The nanobody (VHH) studied here covers a surface of helices and neighboring loops on its target, a recombinase family protein from Bacillaceae, possibly represented by just one domain. All structures and binding outcomes come from computer prediction, and none has been measured experimentally.

Target sequence: MIGIYVRSANKDDGQMKKQLNECYKLIKNEPVKEYVDIGEKGFQNNFPVAFQELNVDIGKGLIKKVICHSPDRISRNKTDIQMFVLHCQRNGVDLQFVDGTNVMMLL

Starting nanobody: QVQLVETGGGLVQAGGSLRLSCAASGNGISEYIMGWFRQAPGKQRELVAAIVDADNILYADSVKGRFTISRDNTKGSVYLQMNSLKPEDTAVYYCAALLDLRGFGDWDYWGRGTQVTVSS

Here is the predicted structure of the unmutated complex.
Amino acid sequence: MIGIYVRSANKDDGQMKKQLNECYKLIKNEPVKEYVDIGEKGFQNNFPVAFQELNVDIGKGLIKKVICHSPDRISRNKTDIQMFVLHCQRNGVDLQFVDGTNVMMLL
Amino acid sequence: QVQLVETGGGLVQAGGSLRLSCAASGNGISEYIMGWFRQAPGKQRELVAAIVDADNILYADSVKGRFTISRDNTKGSVYLQMNSLKPEDTAVYYCAALLDLRGFGDWDYWGRGTQVTVSS
């Protein structure tokens, strides 16, 4: 199953739909689960609920590939991004960014 | 269920080397991401290096090319080889273990720390 991760600061700015559309361009005929965090007050408290669910599902072996628009959608903190990359690699999950960022260069 | 104890800290002159060891007791460490953190006085604790295995290692930019993390799952040990030490490397160094990433920030087990002091 493919996981799409989307983070938006605001549910009304259309950024969520844009990220989803961009991610779906990389998917053909495969089952998808969407993981969406909206940056309303809850997200601004630095506990992204959908990101936590994604990490748990990766650890369970449910996700084979993750698609995200760009590394900054995961976190503003480089270390957080890098720890997510290690989590994916440990679990055999292919991580791909729509913006073309090379995952191996993040480490 | 894992207890971590760091050794190998001390006083060293700039340009010198130290090797930190982290001994784990209790359960084995093979299922954990292992890491070294450091905290200088008045600063936030920061990740220095993390290791899943020989092919999956992360270093902070400030230590790349100078520090090498390694692990020996059979001995239950993690090491940090620190070369070309600088005064800004002065800190308490902590060994930590992470079983499962759920969010940001919190590792499951922490050692007490070992002091590294680098003099001019």

Residues are numbered sequentially along each chain, without an antibody numbering scheme. In the starting model, the nanobody's CDR3 residues L101, F104 and W107 meet a patch that includes the target's F51, M83, F84 and H87, while framework D61 forms a salt bridge with target K78. Every mutation is in the nanobody, and each candidate is compared with the parent, the leading design at that point.

## Candidate 1

What do R102->I and D106->N, both in CDR3, do to the starting design? The modelled interaction gets stronger, and this candidate becomes the parent. R102 only grazes the target, whereas isoleucine rests against target N55, V56 and H87. Position 106 makes no lasting contact in either form. The nanobody also repositions, and its D53 gains a salt bridge to target R90. Either mutation could be responsible.

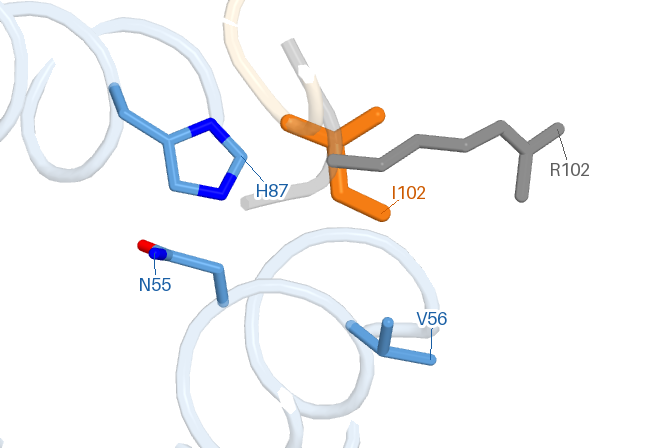
R102->I near target N55, V56 and H87, with the old binder overlaid on the new pose; old side chains are gray, new ones orange and target residues blue. Only one of the repeated predictions is pictured each time, with dashes for its possible hydrogen bonds; the discussion ignores those that don't recur across predictions.

## Candidate 2

How does the parent respond to N56->K in CDR2, with I102->N and F104->L in CDR3? The combination is computed to be favorable and is carried forward. Positions 56 and 102 loosen to glancing contacts. L104 gives up the phenylalanine's contacts with target F47, F51 and D80, keeps M83 and F84, and adds H87 and N55, the latter with a backbone hydrogen bond. Framework L47 gains a backbone hydrogen bond to target T79. These bonds may explain the gain, though no mutation is isolated.

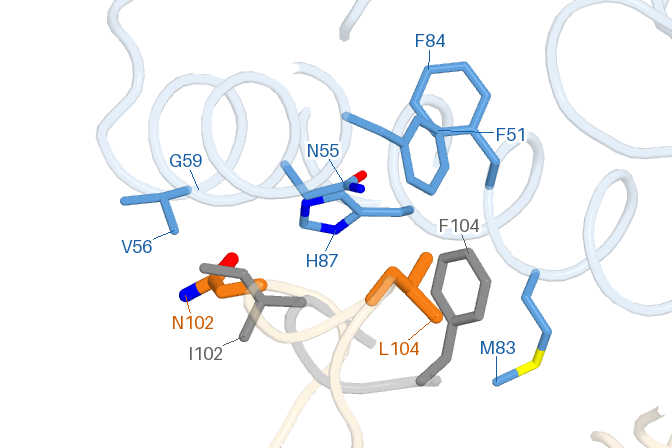
F104->L and I102->N among target F51, N55, V56, M83, F84 and H87.

## Candidate 3

What follows from L101->V in CDR3? The modelled interaction gets much weaker. Leucine lies against target L86 and H87, but valine merely brushes target G59, and the nanobody settles differently. Valine is shorter and branches next to the backbone, so it probably cannot fill the same space.

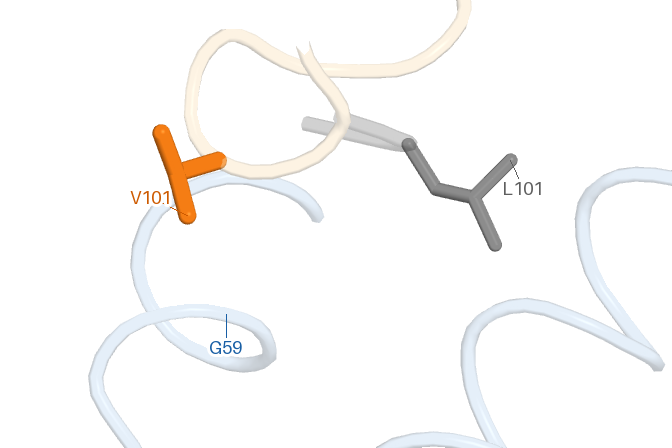
L101->V near target G59, with the old binder overlaid on the new pose.

## Candidate 4

How do D53->Y and Y59->G in CDR2 fare alongside W107->L in CDR3? They are computed to be highly unfavorable. In the parent, D53 pairs with target R90, Y59 skims target T79 and Q82, and W107 leans on target M83. The candidate cannot be placed reliably, so its contacts are unknown. Losing a charge pair and two large rings is a plausible cause.

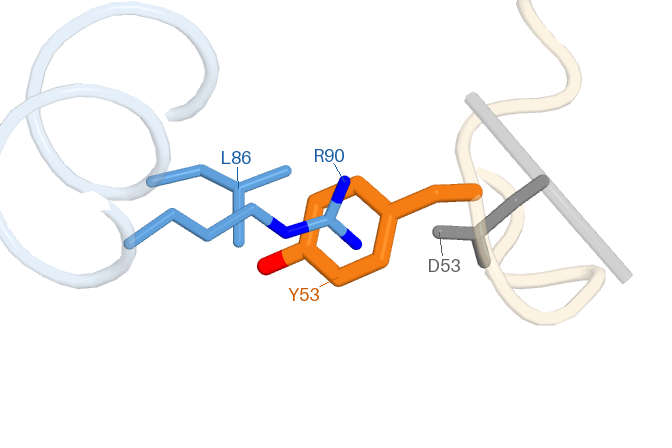
D53->Y beside target L86 and R90, with the variant overlaid on the parent's pose.

## Candidate 5

What happens with G105->F in CDR3? The modelled interaction weakens sharply. Glycine sits lightly by target F47, P48, F51 and Q52, while phenylalanine presses against F47, F51 and D80. However, the nanobody's L104 loses its hydrogen bond to target N55, and its N106 leaves target Q52. The ring seems to make its contacts at its neighbors' expense.

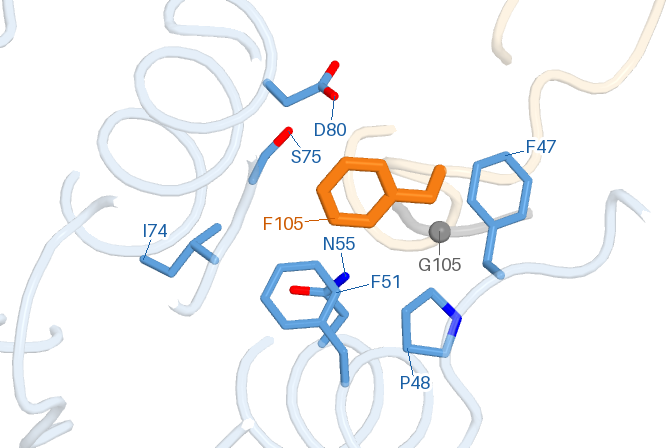
G105->F among target F47, P48, F51, N55 and D80.

## Candidate 6

What if K56->N, N102->R and N106->D restore three starting residues? The result is computed to be strongly unfavorable. Positions 56 and 102 still touch only lightly, and D106 lacks the asparagine's contacts with target F47 and Q52. The nanobody moves, losing its hydrogen bond to target T79 and salt bridge to target R90. Only F104->L separates this sequence from the start, so that leucine alone does not reproduce the parent's advantage.

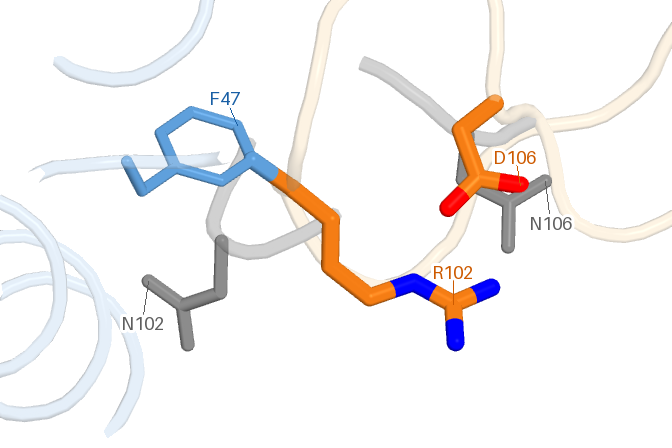
N102->R and N106->D near target F47, with the old binder overlaid on the new pose.

## Candidate 7

Where does D53->H in CDR2 lead? To a weaker modelled interaction. Histidine still lies against target R90 but lacks the negative charge for a salt bridge. The nanobody's K64 also comes close to the like-charged target K78. Although L101 gains a backbone hydrogen bond to target H87, the lost charge pair appears to matter more.

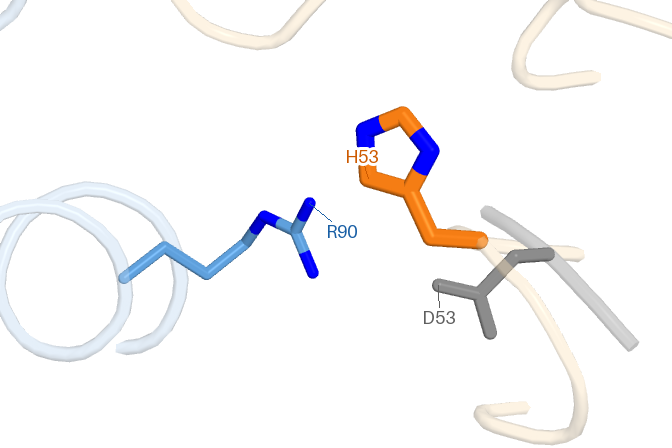
D53->H beside target R90.

## Candidate 8

What is the effect of G105->R in CDR3? The modelled interaction becomes far weaker. Arginine replaces glycine's faint contacts with a firm one to target F47 and a salt bridge to target D80, but the backbone hydrogen bonds to target N55 and T79 disappear. Two chemically different large residues now cost the N55 bond, suggesting that the loop needs glycine's small size or flexibility.

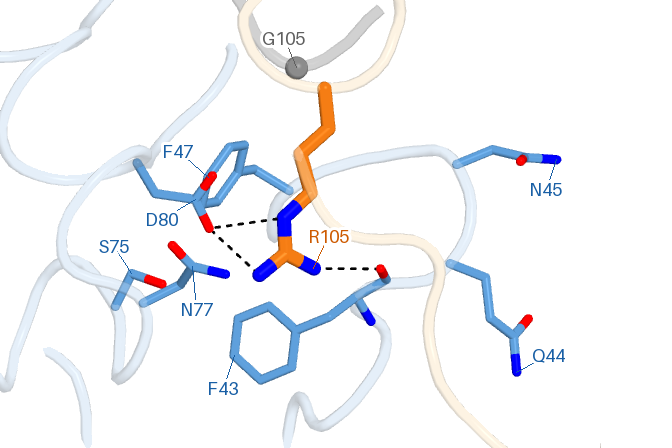
G105->R near target F47, N77 and D80, with the old binder overlaid on the new pose.

## Candidate 9

How does D53->H behave together with N102->T and N106->R in CDR3? This set is computed to be very unfavorable. The salt bridge to target R90 again goes. T102 settles against target H87, and R106 keeps target F47 but loses Q52. The drop exceeds that of D53->H alone, so one or both CDR3 mutations probably add to it.

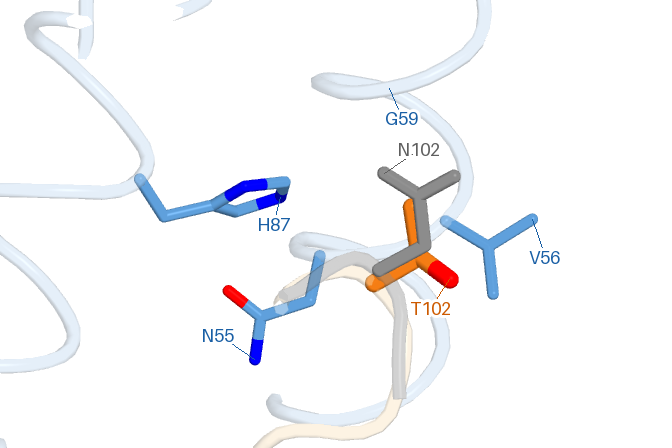
N102->T near target N55, V56, G59 and H87.

## Candidate 10

What comes of K56->W in CDR2 with L104->Y in CDR3? The modelled interaction gets weaker. W56 turns light contacts with target L86 and L107 into close ones. Y104 keeps the backbone bond to target N55 and adds a hydrogen bond to D80, but trades F84 and H87 for F47. The nanobody's W107 also leaves target M83. Those losses may outweigh the gains, though the contacts do not settle it.

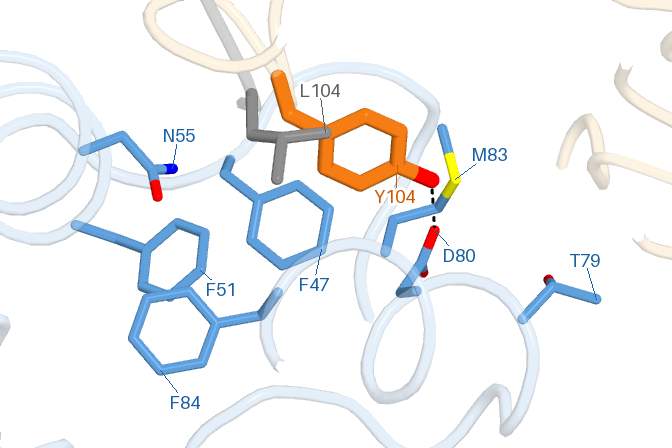
L104->Y among target F47, N55, D80, M83 and F84.

## Candidate 11

How does the pair D53->A and L104->I compare with the parent? It is computed to be markedly unfavorable. Alanine hardly reaches target R90, so the salt bridge is gone. Isoleucine retains target M83, F84 and H87 and adds F51, but lacks the backbone bond to N55. Either missing polar link could account for the decline.

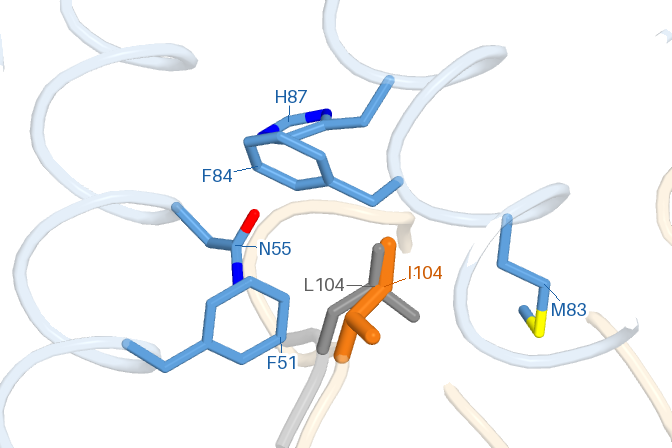
L104->I among target F51, N55, M83, F84 and H87.

## Candidate 12

What do K56->I in CDR2 and N102->F in CDR3 bring? A much weaker modelled interaction. Both turn glancing contacts into closer ones, I56 with target L86 and F102 with target G59 and H87. Meanwhile the nanobody's N106 leaves target Q52 and its K64 nears target K78. These modest changes do not clearly explain so large a loss.

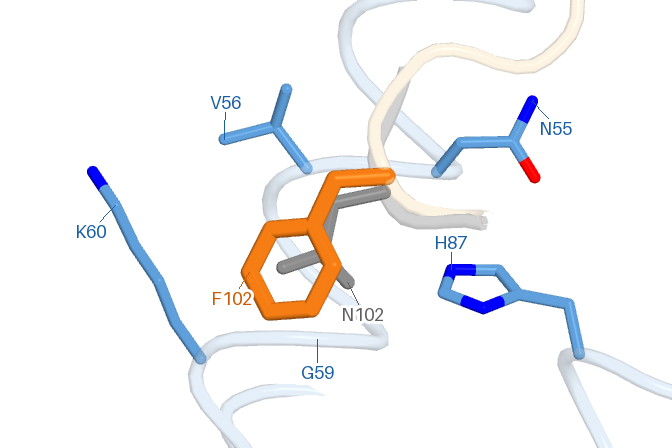
N102->F near target N55, V56, G59 and H87.

## Candidate 13

What results from I33->W, L58->Y and L101->F, one in each CDR? The trio is computed to be deeply unfavorable, and no trustworthy binding arrangement emerges. In the parent, I33 grazes target M83, L58 meets target Q82 and M83, and L101 meets target L86 and H87. Three larger rings may crowd this helix, but none can be singled out.

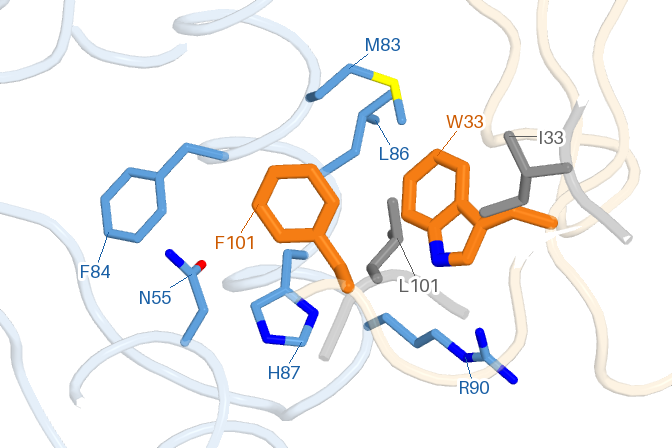
L101->F and I33->W near target M83, F84, L86, H87 and R90.

## Candidate 14

How do L101->W and N102->W affect the interface at CDR3? The modelled interaction weakens greatly. W101 keeps target H87 and swaps L86 for M83, while W102 lies more firmly than asparagine against target Q52, N55 and V56. The nanobody is displaced and loses its polar links to target N55, T79 and R90, probably because of the added bulk.

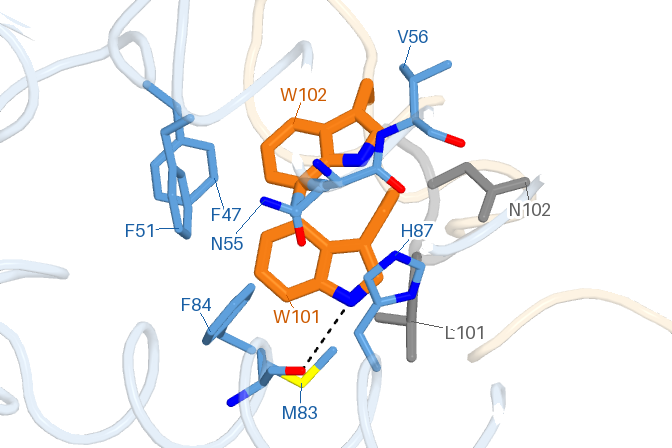
L101->W and N102->W near target N55, V56, M83 and H87.

## Candidate 15

What about K56->P in CDR2, with L101->P and N106->Y in CDR3? These are computed to be severely unfavorable, leaving the nanobody's placement uncertain. In the parent, K56 brushes target L86, L101 rests on target L86 and H87, and N106 meets target F47 and Q52. Proline restricts the backbone and may distort both loops, though the tyrosine could also contribute.

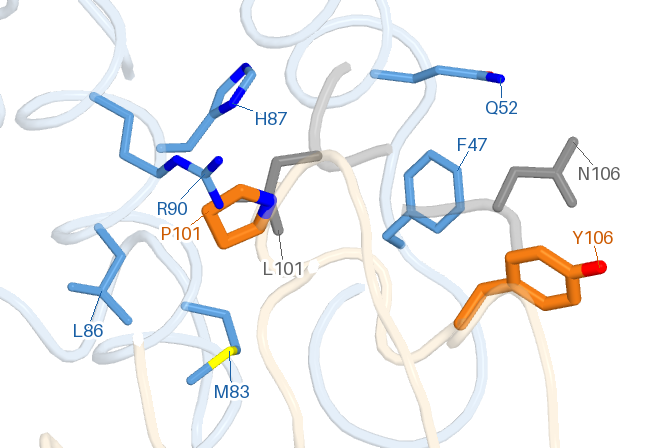
L101->P and N106->Y near target F47, Q52, L86 and H87.

## Candidate 16

What does L58->I do in CDR2? The modelled interaction gets stronger, and the candidate becomes the parent. Isoleucine keeps leucine's contacts with target Q82 and M83 and adds T79. Its different branching apparently fits this stretch of helix more closely without adding bulk.

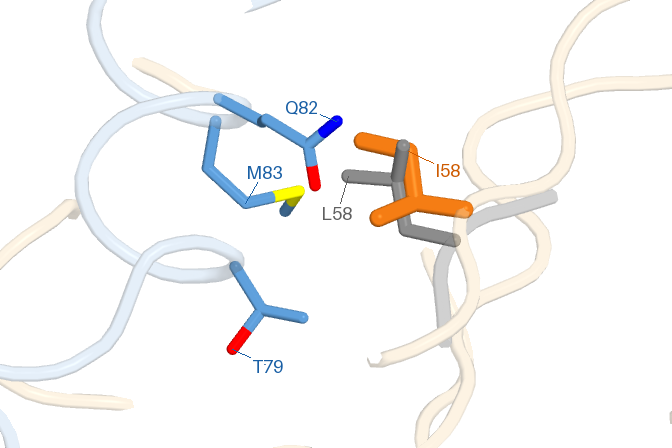
L58->I beside target T79, Q82 and M83.

## Candidate 17

How does this parent take I33->Y in CDR1, Y59->F in CDR2 and L104->I in CDR3? The modelled interaction is far weaker. Y33 engages target M83 and R90, where isoleucine only skimmed M83, and position 59 stays in light contact. I104 exchanges target N55 and M83 for F51 and D80, again without the backbone bond. The nanobody shifts, losing its bond to target T79 and V52's contacts with target M83 and L86. These losses probably matter, but cannot be assigned to one mutation.

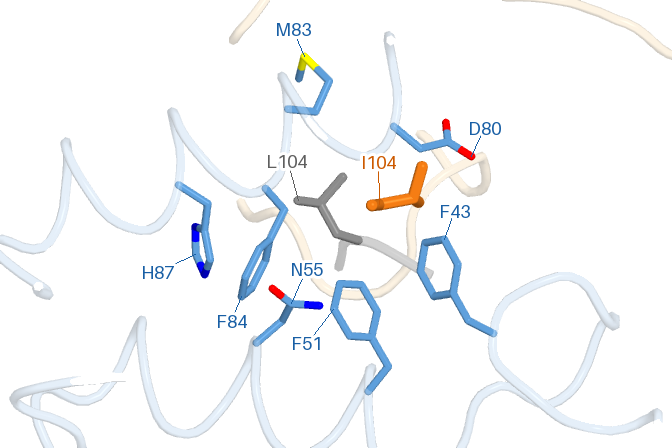
L104->I near target F51, N55, D80 and M83.

## What the target wants

Candidate 16 is the best design overall, with a confidently modelled interface and a predicted interaction far stronger than the starting one. It carries N56->K, L58->I, R102->N, F104->L and D106->N.

Final nanobody: QVQLVETGGGLVQAGGSLRLSCAASGNGISEYIMGWFRQAPGKQRELVAAIVDADKIIYADSVKGRFTISRDNTKGSVYLQMNSLKPEDTAVYYCAALLDLNGLGNWDYWGRGTQVTVSS

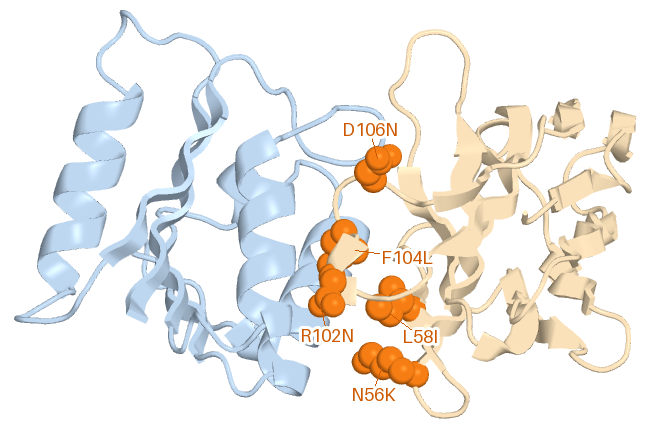
The whole final complex, with the target pale blue, the binder pale orange and side chains that differ from the start as orange spheres.

The predictions favor a close, largely hydrophobic fit along the target helix bearing T79, Q82, M83, L86 and H87. The nanobody supplies it through L47, V52, I58, L101, L104 and W107, with medium-sized aliphatic side chains doing most of the work. Single mutations support isoleucine over leucine at 58 and leucine over valine at 101.

Around this core, the predictions favor aspartate at 53 facing target R90, and backbone hydrogen bonds from the nanobody's L104 and L47 to target N55 and T79. Nanobody D61 also pairs with target K78, though it is never varied. Glycine is preferred at 105, while K56, N102 and N106 have support only in combination with other mutations.

The things to avoid, by these predictions, are removing the charge at 53, shortening L101, putting a large side chain at 105 and, less certainly, adding aromatic rings or prolines to the contacting loops. On this target, a new contact is not predicted to help when it comes at the cost of the polar links already in place.